Student: This site mixes exposed aromatic and aliphatic side chains with charged ones. How does a binder cover the greasy parts without stranding a charge? The target is a RelE/ParE family toxin from a type II toxin-antitoxin system.

Target sequence: MWEVKVGKDVLKRAEKLPPANRKKLLEFIRGLYVTPFPQGFDVVPVKGKKAKKFGKRGVYRVRIGDYRLIYTVNWEDRIISLVELNPRGRAYK

Starting nanobody: QVQLQESGGGLVQPGGSLRLSCAASGSILSDYFVGWYRQPPGKQREWVATIPDDGKTYYADSVKGRFAISRDNAKNTVYLQMNDLKPEDTAVYYCNAHNPRTMSWGQGTQVTVSS

Here is the predicted structure of the unmutated complex.
Amino acid sequence: MWEVKVGKDVLKRAEKLPPANRKKLLEFIRGLYVTPFPQGFDVVPVKGKKAKKFGKRGVYRVRIGDYRLIYTVNWEDRIISLVELNPRGRAYK
Amino acid sequence: QVQLQESGGGLVQPGGSLRLSCAASGSILSDYFVGWYRQPPGKQREWVATIPDDGKTYYADSVKGRFAISRDNAKNTVYLQMNDLKPEDTAVYYCNAHNPRTMSWGQGTQVTVSS
């Protein structure tokens, strides 16, 4: 079983999600307790500057409705950390 | 792009053994994290074991001591040796391989443990 940690920014963004997206996010989180790659979700690895920000490897991204969730997997300690939740295709810079 | 093919599944009695193979083509697995996942009947797919590119091995508690994941880079293949099989190990077993740029899943192989 995996330990799942939710970052403060992810918690704040999750509270403001539309109900359907929040429900899908909760479904994804429930899956993370048994696997880093829950079935029914489009998970891809993250590369480049984003991956370096959160570690060299074990950084993944999943689509949750109109949002993208970035999370990390520590295979040694069995810890999954949710680190960013951003709208898809939206500029923040 | 890497393609994965699992093999070695089948019907086995409790206490028996099977060896699953995940053969890769289209890319060399040496820089990939490779893992086994399983979906028991009517349940979510769950993590079983992982062998990163550094060769360390990690296991779910339910299989530790009974299953062994290994890598043969010369054959571009990852194995799951399953010993002391139990009815609870019945599932479709999937291979996953990923690196920072790509992730691929196999089609799955059925393992049935039944008396």

Tutor: We can compare variants with their parent, the best design so far. All structures and binding changes here are computed, not measured in a lab. Substitutions are always in the nanobody, and numbering runs sequentially along each chain, without an antibody scheme.

Student: Would p.Tyr58Met with p.Asn96Tyr be worth keeping?

Tutor: No, predicted binding declines sharply. Tyr58 in CDR2 lies against target Trp75 and Glu76, while Asn96 in CDR3 grazes target Phe37. The variant has no reliable pose, so losing the ring and crowding position 96 are only possible causes.

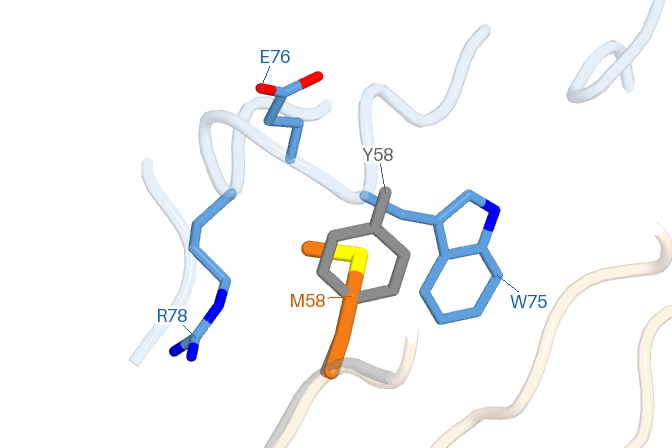
p.Tyr58Met on the parent's pose near target Trp75, Glu76 and Arg78, with the old side chain gray, the new one orange and target residues blue. Each close-up shows one of several predicted models, with close polar atoms joined by dashes; the text counts only contacts that most of the models share.

Student: Is the p.Phe33Leu, p.Asn96Glu variant a poorer binder than the parent?

Tutor: Yes, a much poorer one is predicted, and its placement is uncertain. Phe33 in CDR1 rests on target Arg57 and Trp75. Leucine lacks its flat face, and glutamate could put an unpaired charge beside target Phe37.

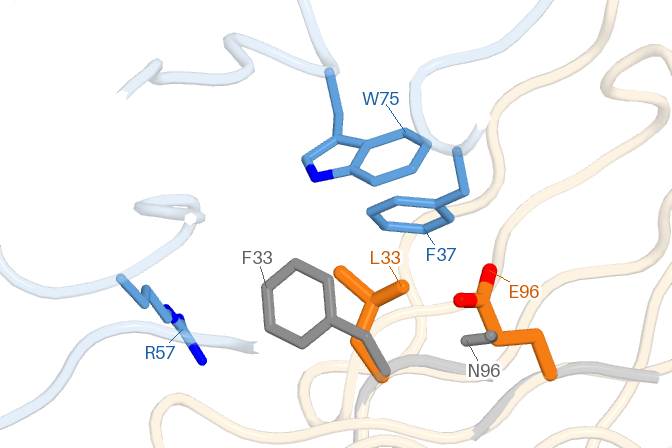
p.Phe33Leu and p.Asn96Glu on the parent's pose, with target Phe37, Arg57 and Trp75.

Student: Summarise the consequence of p.Thr50Gln with p.His98Trp.

Tutor: Greatly reduced predicted binding, without a dependable pose. Thr50 in CDR2 sits against target Trp75. His98 in CDR3 meets target Phe37 and Tyr60, hydrogen bonding to the latter. Both replacements are larger and may not fit.

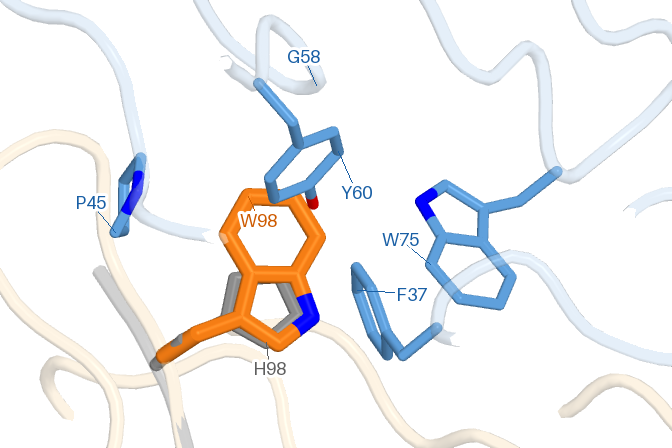
p.His98Trp on the parent's pose, with target Phe37, Pro45, Tyr60 and Trp75.

Student: Evaluate p.Tyr58Asp with p.Pro100Arg: better, worse or equivalent?

Tutor: Far worse in the prediction, with no settled pose. Aspartate would replace a ring with negative charge near target Glu76. Pro100 in CDR3 skims target Pro45, Val46 and Lys47, where arginine might be repelled by the lysine.

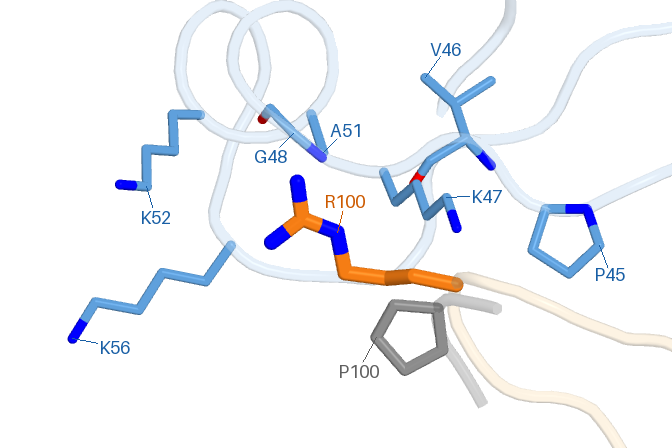
p.Pro100Arg on the parent's pose, with target Pro45, Val46 and Lys47.

Student: With only p.Phe33Leu and p.Asn96Val, would binding remain the same?

Tutor: No, it is predicted to fall steeply, and the pose is doubtful. Valine brings no charge near target Phe37, so charge alone cannot explain both losses involving these positions. The leucine or the missing asparagine could be responsible.

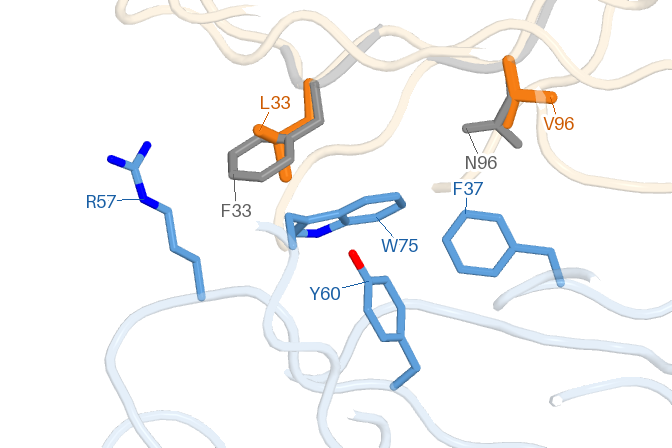
p.Phe33Leu and p.Asn96Val on the parent's pose, with target Phe37, Arg57, Tyr60 and Trp75.

Student: Are p.Phe33Ala and p.Met103Leu worth adopting?

Tutor: Not especially; predicted binding barely changes. Ala33 gives up target Arg57 and Trp75, only brushing Phe54, and nanobody Asp53 loses its salt bridge to Arg57. In CDR3, Leu103 keeps methionine's contacts with target Phe37 and Pro45 but drops Tyr60. Perhaps compensating, nanobody Asn99 and Pro100 now meet target Phe54, and Pro100 also reaches Lys53. The parent stays.

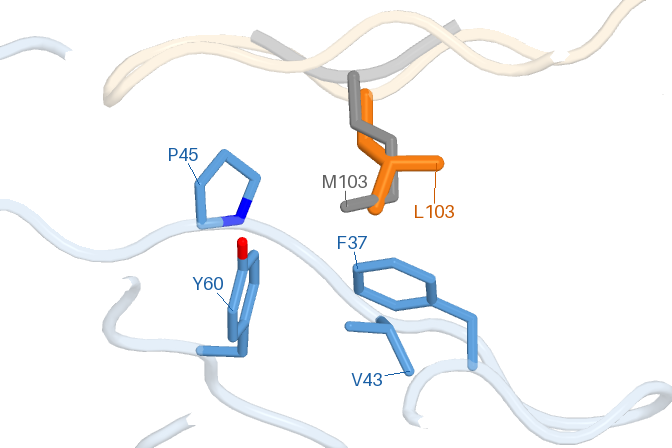
p.Met103Leu with target Phe37, Val43, Pro45 and Tyr60.

Student: Does p.Phe33Leu with p.Tyr58Asp make a poorer binder?

Tutor: Yes, far poorer by prediction, with no trustworthy pose. Both rings flanking target Trp75 are removed. Since a variant with alanine at 33 holds up, position 58 is the likelier problem, though neither change is isolated.

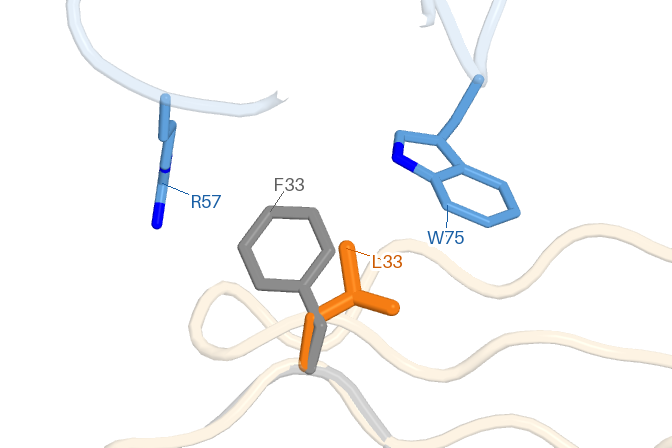
p.Phe33Leu on the parent's pose, with target Arg57 and Trp75.

Student: What is the consequence of p.Tyr58Lys with p.His98Phe?

Tutor: Much weaker computed binding and an unresolved pose. Lysine could pair with target Glu76, but offers Trp75 no ring. Phenylalanine cannot make histidine's hydrogen bond to target Tyr60.

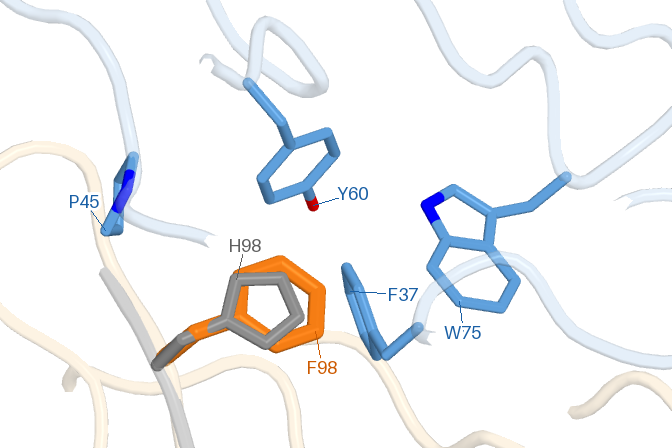
p.His98Phe on the parent's pose, with target Phe37, Pro45, Tyr60 and Trp75.

Student: Is p.Phe33Ile with p.Arg101Tyr better, worse or equivalent?

Tutor: Equivalent, as predicted binding goes. Ile33 loses target Trp75 and hardly reaches Arg57. In CDR3, Arg101 sits near the likewise positive target Lys47, whereas Tyr101 lies against that lysine. A loss and a gain may cancel, and the parent is retained.

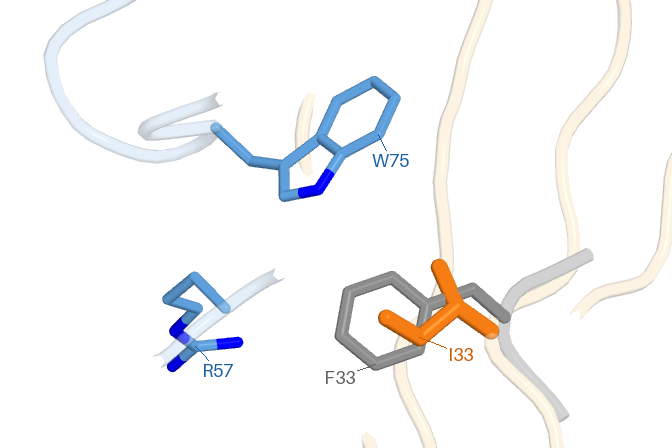
p.Phe33Ile with target Arg57 and Trp75.

Student: Would binding stay the same with p.Thr50Asp and p.Tyr58Arg?

Tutor: No, a large decrease is predicted, with no convincing pose. Both original residues cover target Trp75. Charged replacements may suit its indole poorly, since burying a charge means stripping away its water.

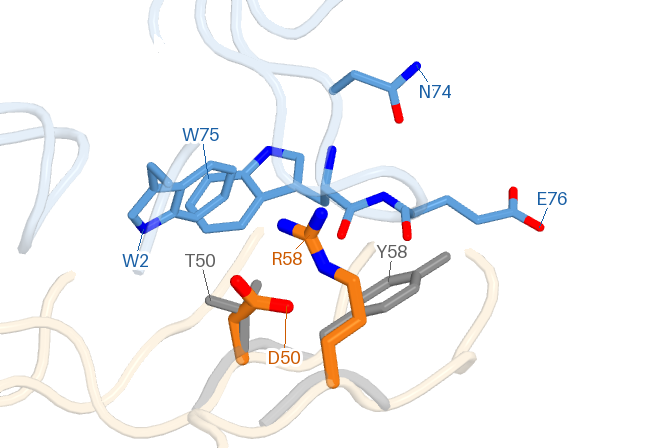
p.Thr50Asp and p.Tyr58Arg on the parent's pose, with target Trp2, Trp75 and Glu76.

Student: Should we keep p.Asp53Phe with p.Met103Thr?

Tutor: No, predicted binding drops heavily and the pose becomes unreliable. Phenylalanine cannot maintain the CDR2 salt bridge to target Arg57. Threonine is short and polar, probably a poor cover for target Phe37, Pro45 and Tyr60.

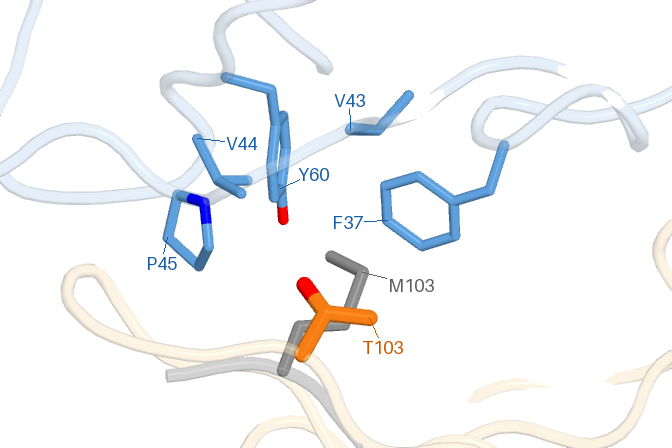
p.Met103Thr on the parent's pose, with target Phe37, Val43, Pro45 and Tyr60.

Student: Is the p.Arg101Glu, p.Met103Phe variant a poorer binder?

Tutor: No, it is predicted to bind better, and becomes the parent. Phe103 retains target Phe37, Pro45 and Tyr60 and adds Val43, plausibly filling this hydrophobic patch more completely. Glu101 only grazes target Lys47, but removes the like-charge pairing. Either or both may help.

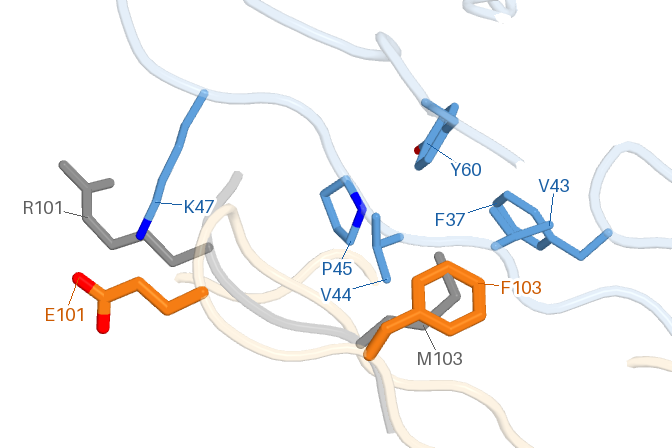
p.Arg101Glu and p.Met103Phe with target Phe37, Val43, Pro45, Lys47 and Tyr60.

Student: Summarise the effect of p.Asn99Val with p.Phe103Tyr.

Tutor: Severely reduced predicted binding, with no clear pose. Tyrosine's hydroxyl may be hard to accommodate in that hydrophobic patch. Asn99 only brushes target Pro45, but branched valine could disturb the shape of CDR3.

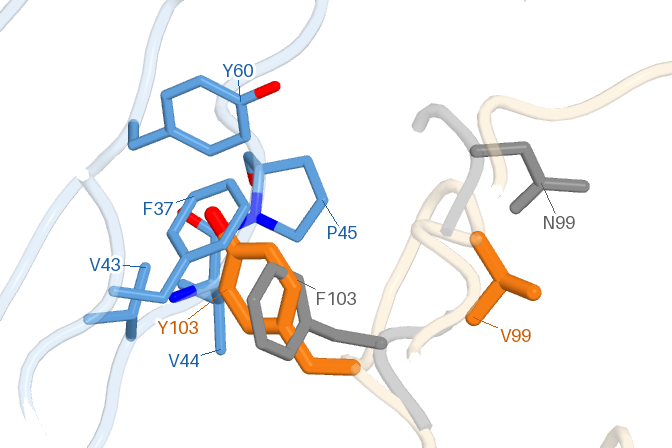
p.Asn99Val and p.Phe103Tyr on the parent's pose, with target Phe37, Val43, Pro45 and Tyr60.

Student: How do you rate p.Phe33Gly with p.Asp54Thr?

Tutor: A far worse binder, by prediction. In this parent, Phe33 rests on target Arg57 and Asp54 in CDR2 forms a salt bridge with it. Gly33 has no stable contact, and Thr54 scarcely reaches the arginine. Nanobody Lys56 gains a salt bridge to target Glu76, apparently too little to compensate.

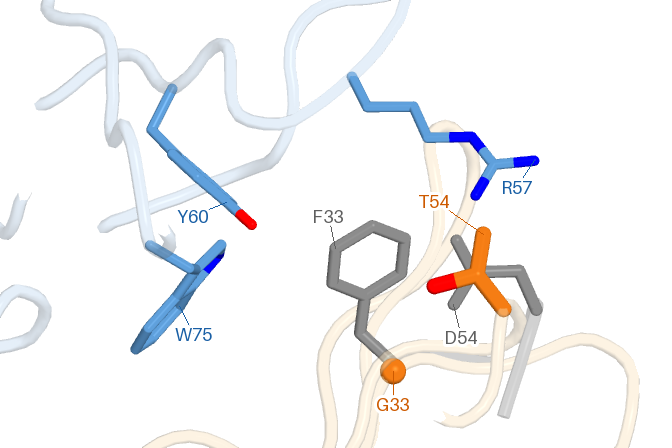
p.Phe33Gly and p.Asp54Thr with target Arg57, Tyr60 and Trp75.

Student: If p.Tyr58Phe and p.Pro100Asp were the only differences, would binding remain the same?

Tutor: No, it is predicted to increase, and this becomes the parent. Phe58 still lies against target Trp75 and Glu76, suggesting the hydroxyl is dispensable. Asp100 trades proline's packing on target Lys47 for glancing contact with Pro45 and Lys47. Negative charge may suit that neighborhood, but the contacts do not explain the gain.

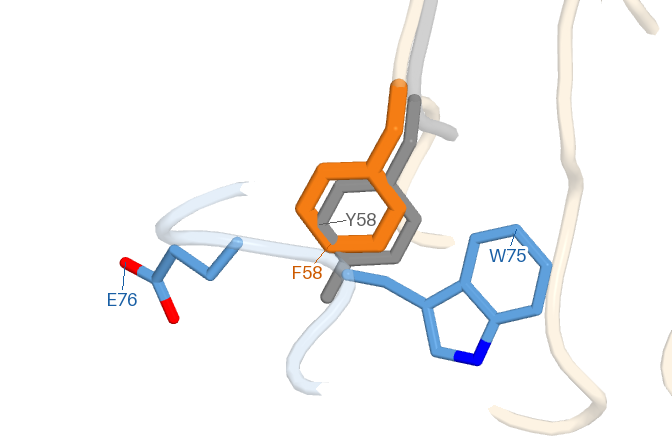
p.Tyr58Phe with target Trp75 and Glu76.

Student: Would p.Pro52Val with p.Lys56Arg be worth keeping?

Tutor: Not particularly; predicted binding is about the same, so the parent stays. In CDR2, position 52 shifts its light contact from target Arg57 to Trp75. Arg56 forms a salt bridge with target Glu76, which lysine only grazes. Exposed salt bridges often add little, because water competes for both charges.

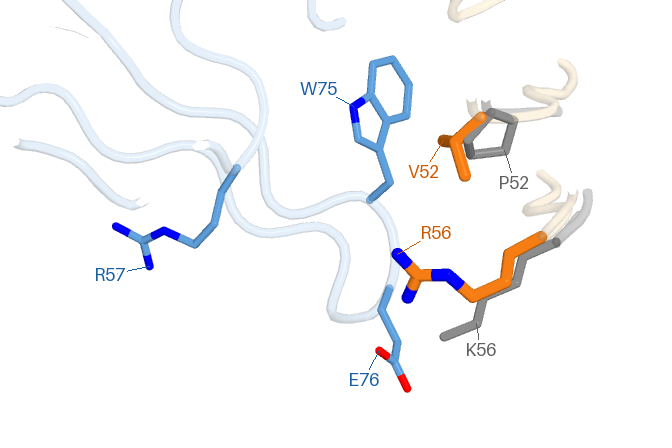
p.Pro52Val and p.Lys56Arg with target Arg57, Trp75 and Glu76.

Student: Does p.Asp100Gln with p.Phe103Ile give a poorer binder?

Tutor: Yes, a poorer one is predicted. Ile103 keeps phenylalanine's partners and adds target Val44. Gln100 also brushes target Gly48, Ala51 and Lys56, and nanobody Glu101 settles against target Lys47. The wider contact does not explain the decline; the lost ring or lost charge might.

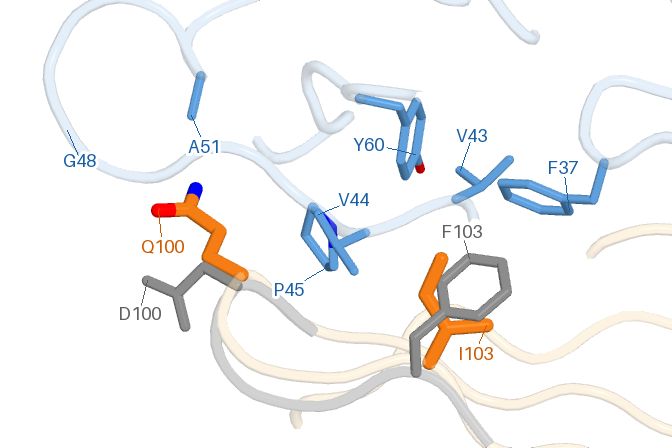
p.Asp100Gln and p.Phe103Ile with target Phe37, Val43, Val44, Pro45, Gly48 and Tyr60.

Student: What follows from p.Pro52Tyr with p.His98Phe?

Tutor: Greatly reduced predicted binding and an uncertain pose. Phe98 again cannot hydrogen bond to target Tyr60, while tyrosine could crowd CDR2 near target Arg57.

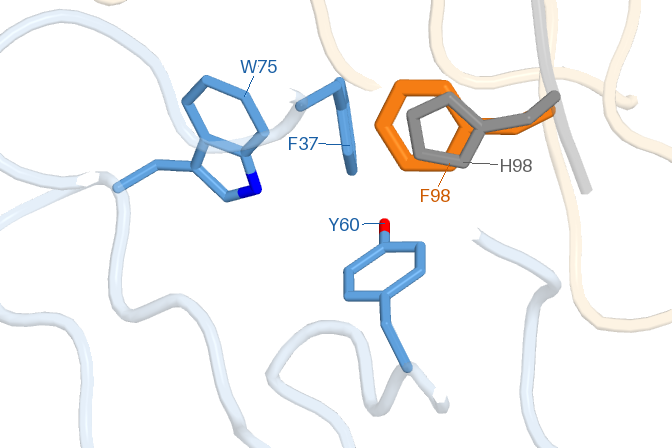
p.His98Phe on the parent's pose, with target Phe37, Tyr60 and Trp75.

Student: Which design is best overall?

Tutor: The one carrying p.Tyr58Phe, p.Pro100Asp, p.Arg101Glu and p.Met103Phe. It is predicted to bind far better than the start, with a confidently modelled interface.

Final nanobody: QVQLQESGGGLVQPGGSLRLSCAASGSILSDYFVGWYRQPPGKQREWVATIPDDGKTFYADSVKGRFAISRDNAKNTVYLQMNDLKPEDTAVYYCNAHNDETFSWGQGTQVTVSS

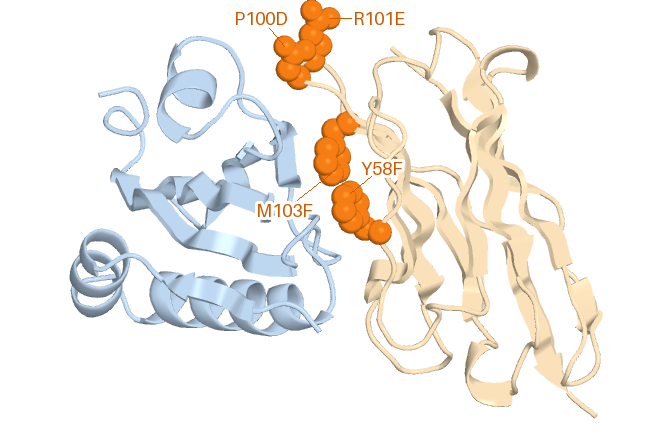
The final complex, with the target pale blue, the nanobody pale orange and side chains differing from the start as orange spheres.

Student: What does this target want from a binder?

Tutor: The predictions favor phenylalanine at nanobody position 103, over target Phe37, Val43, Pro45 and Tyr60, with His98 hydrogen bonding to Tyr60. Around target Trp75 they favor a ring at 58 and the small Thr50. Nanobody Asp53, Asp54 and the more negotiable Phe33 engage target Arg57, and the preferred design has acidic residues at 100 and 101, toward target Lys47.

The unvaried framework also carries the interface. Its Trp47 meets target Trp2, Thr35, Pro36, Trp75 and Arg78, with a backbone hydrogen bond to Val34. Its Tyr37 and Trp105 cover target Phe37, and its Asp61 pairs with target Arg78.

The predictions argue against nonaromatic residues at 58, polar ones at 103, larger rings at 98, replacing Asn96, and stripping away Arg57's partners. Because every substitution comes paired with another, these remain inferences about individual positions.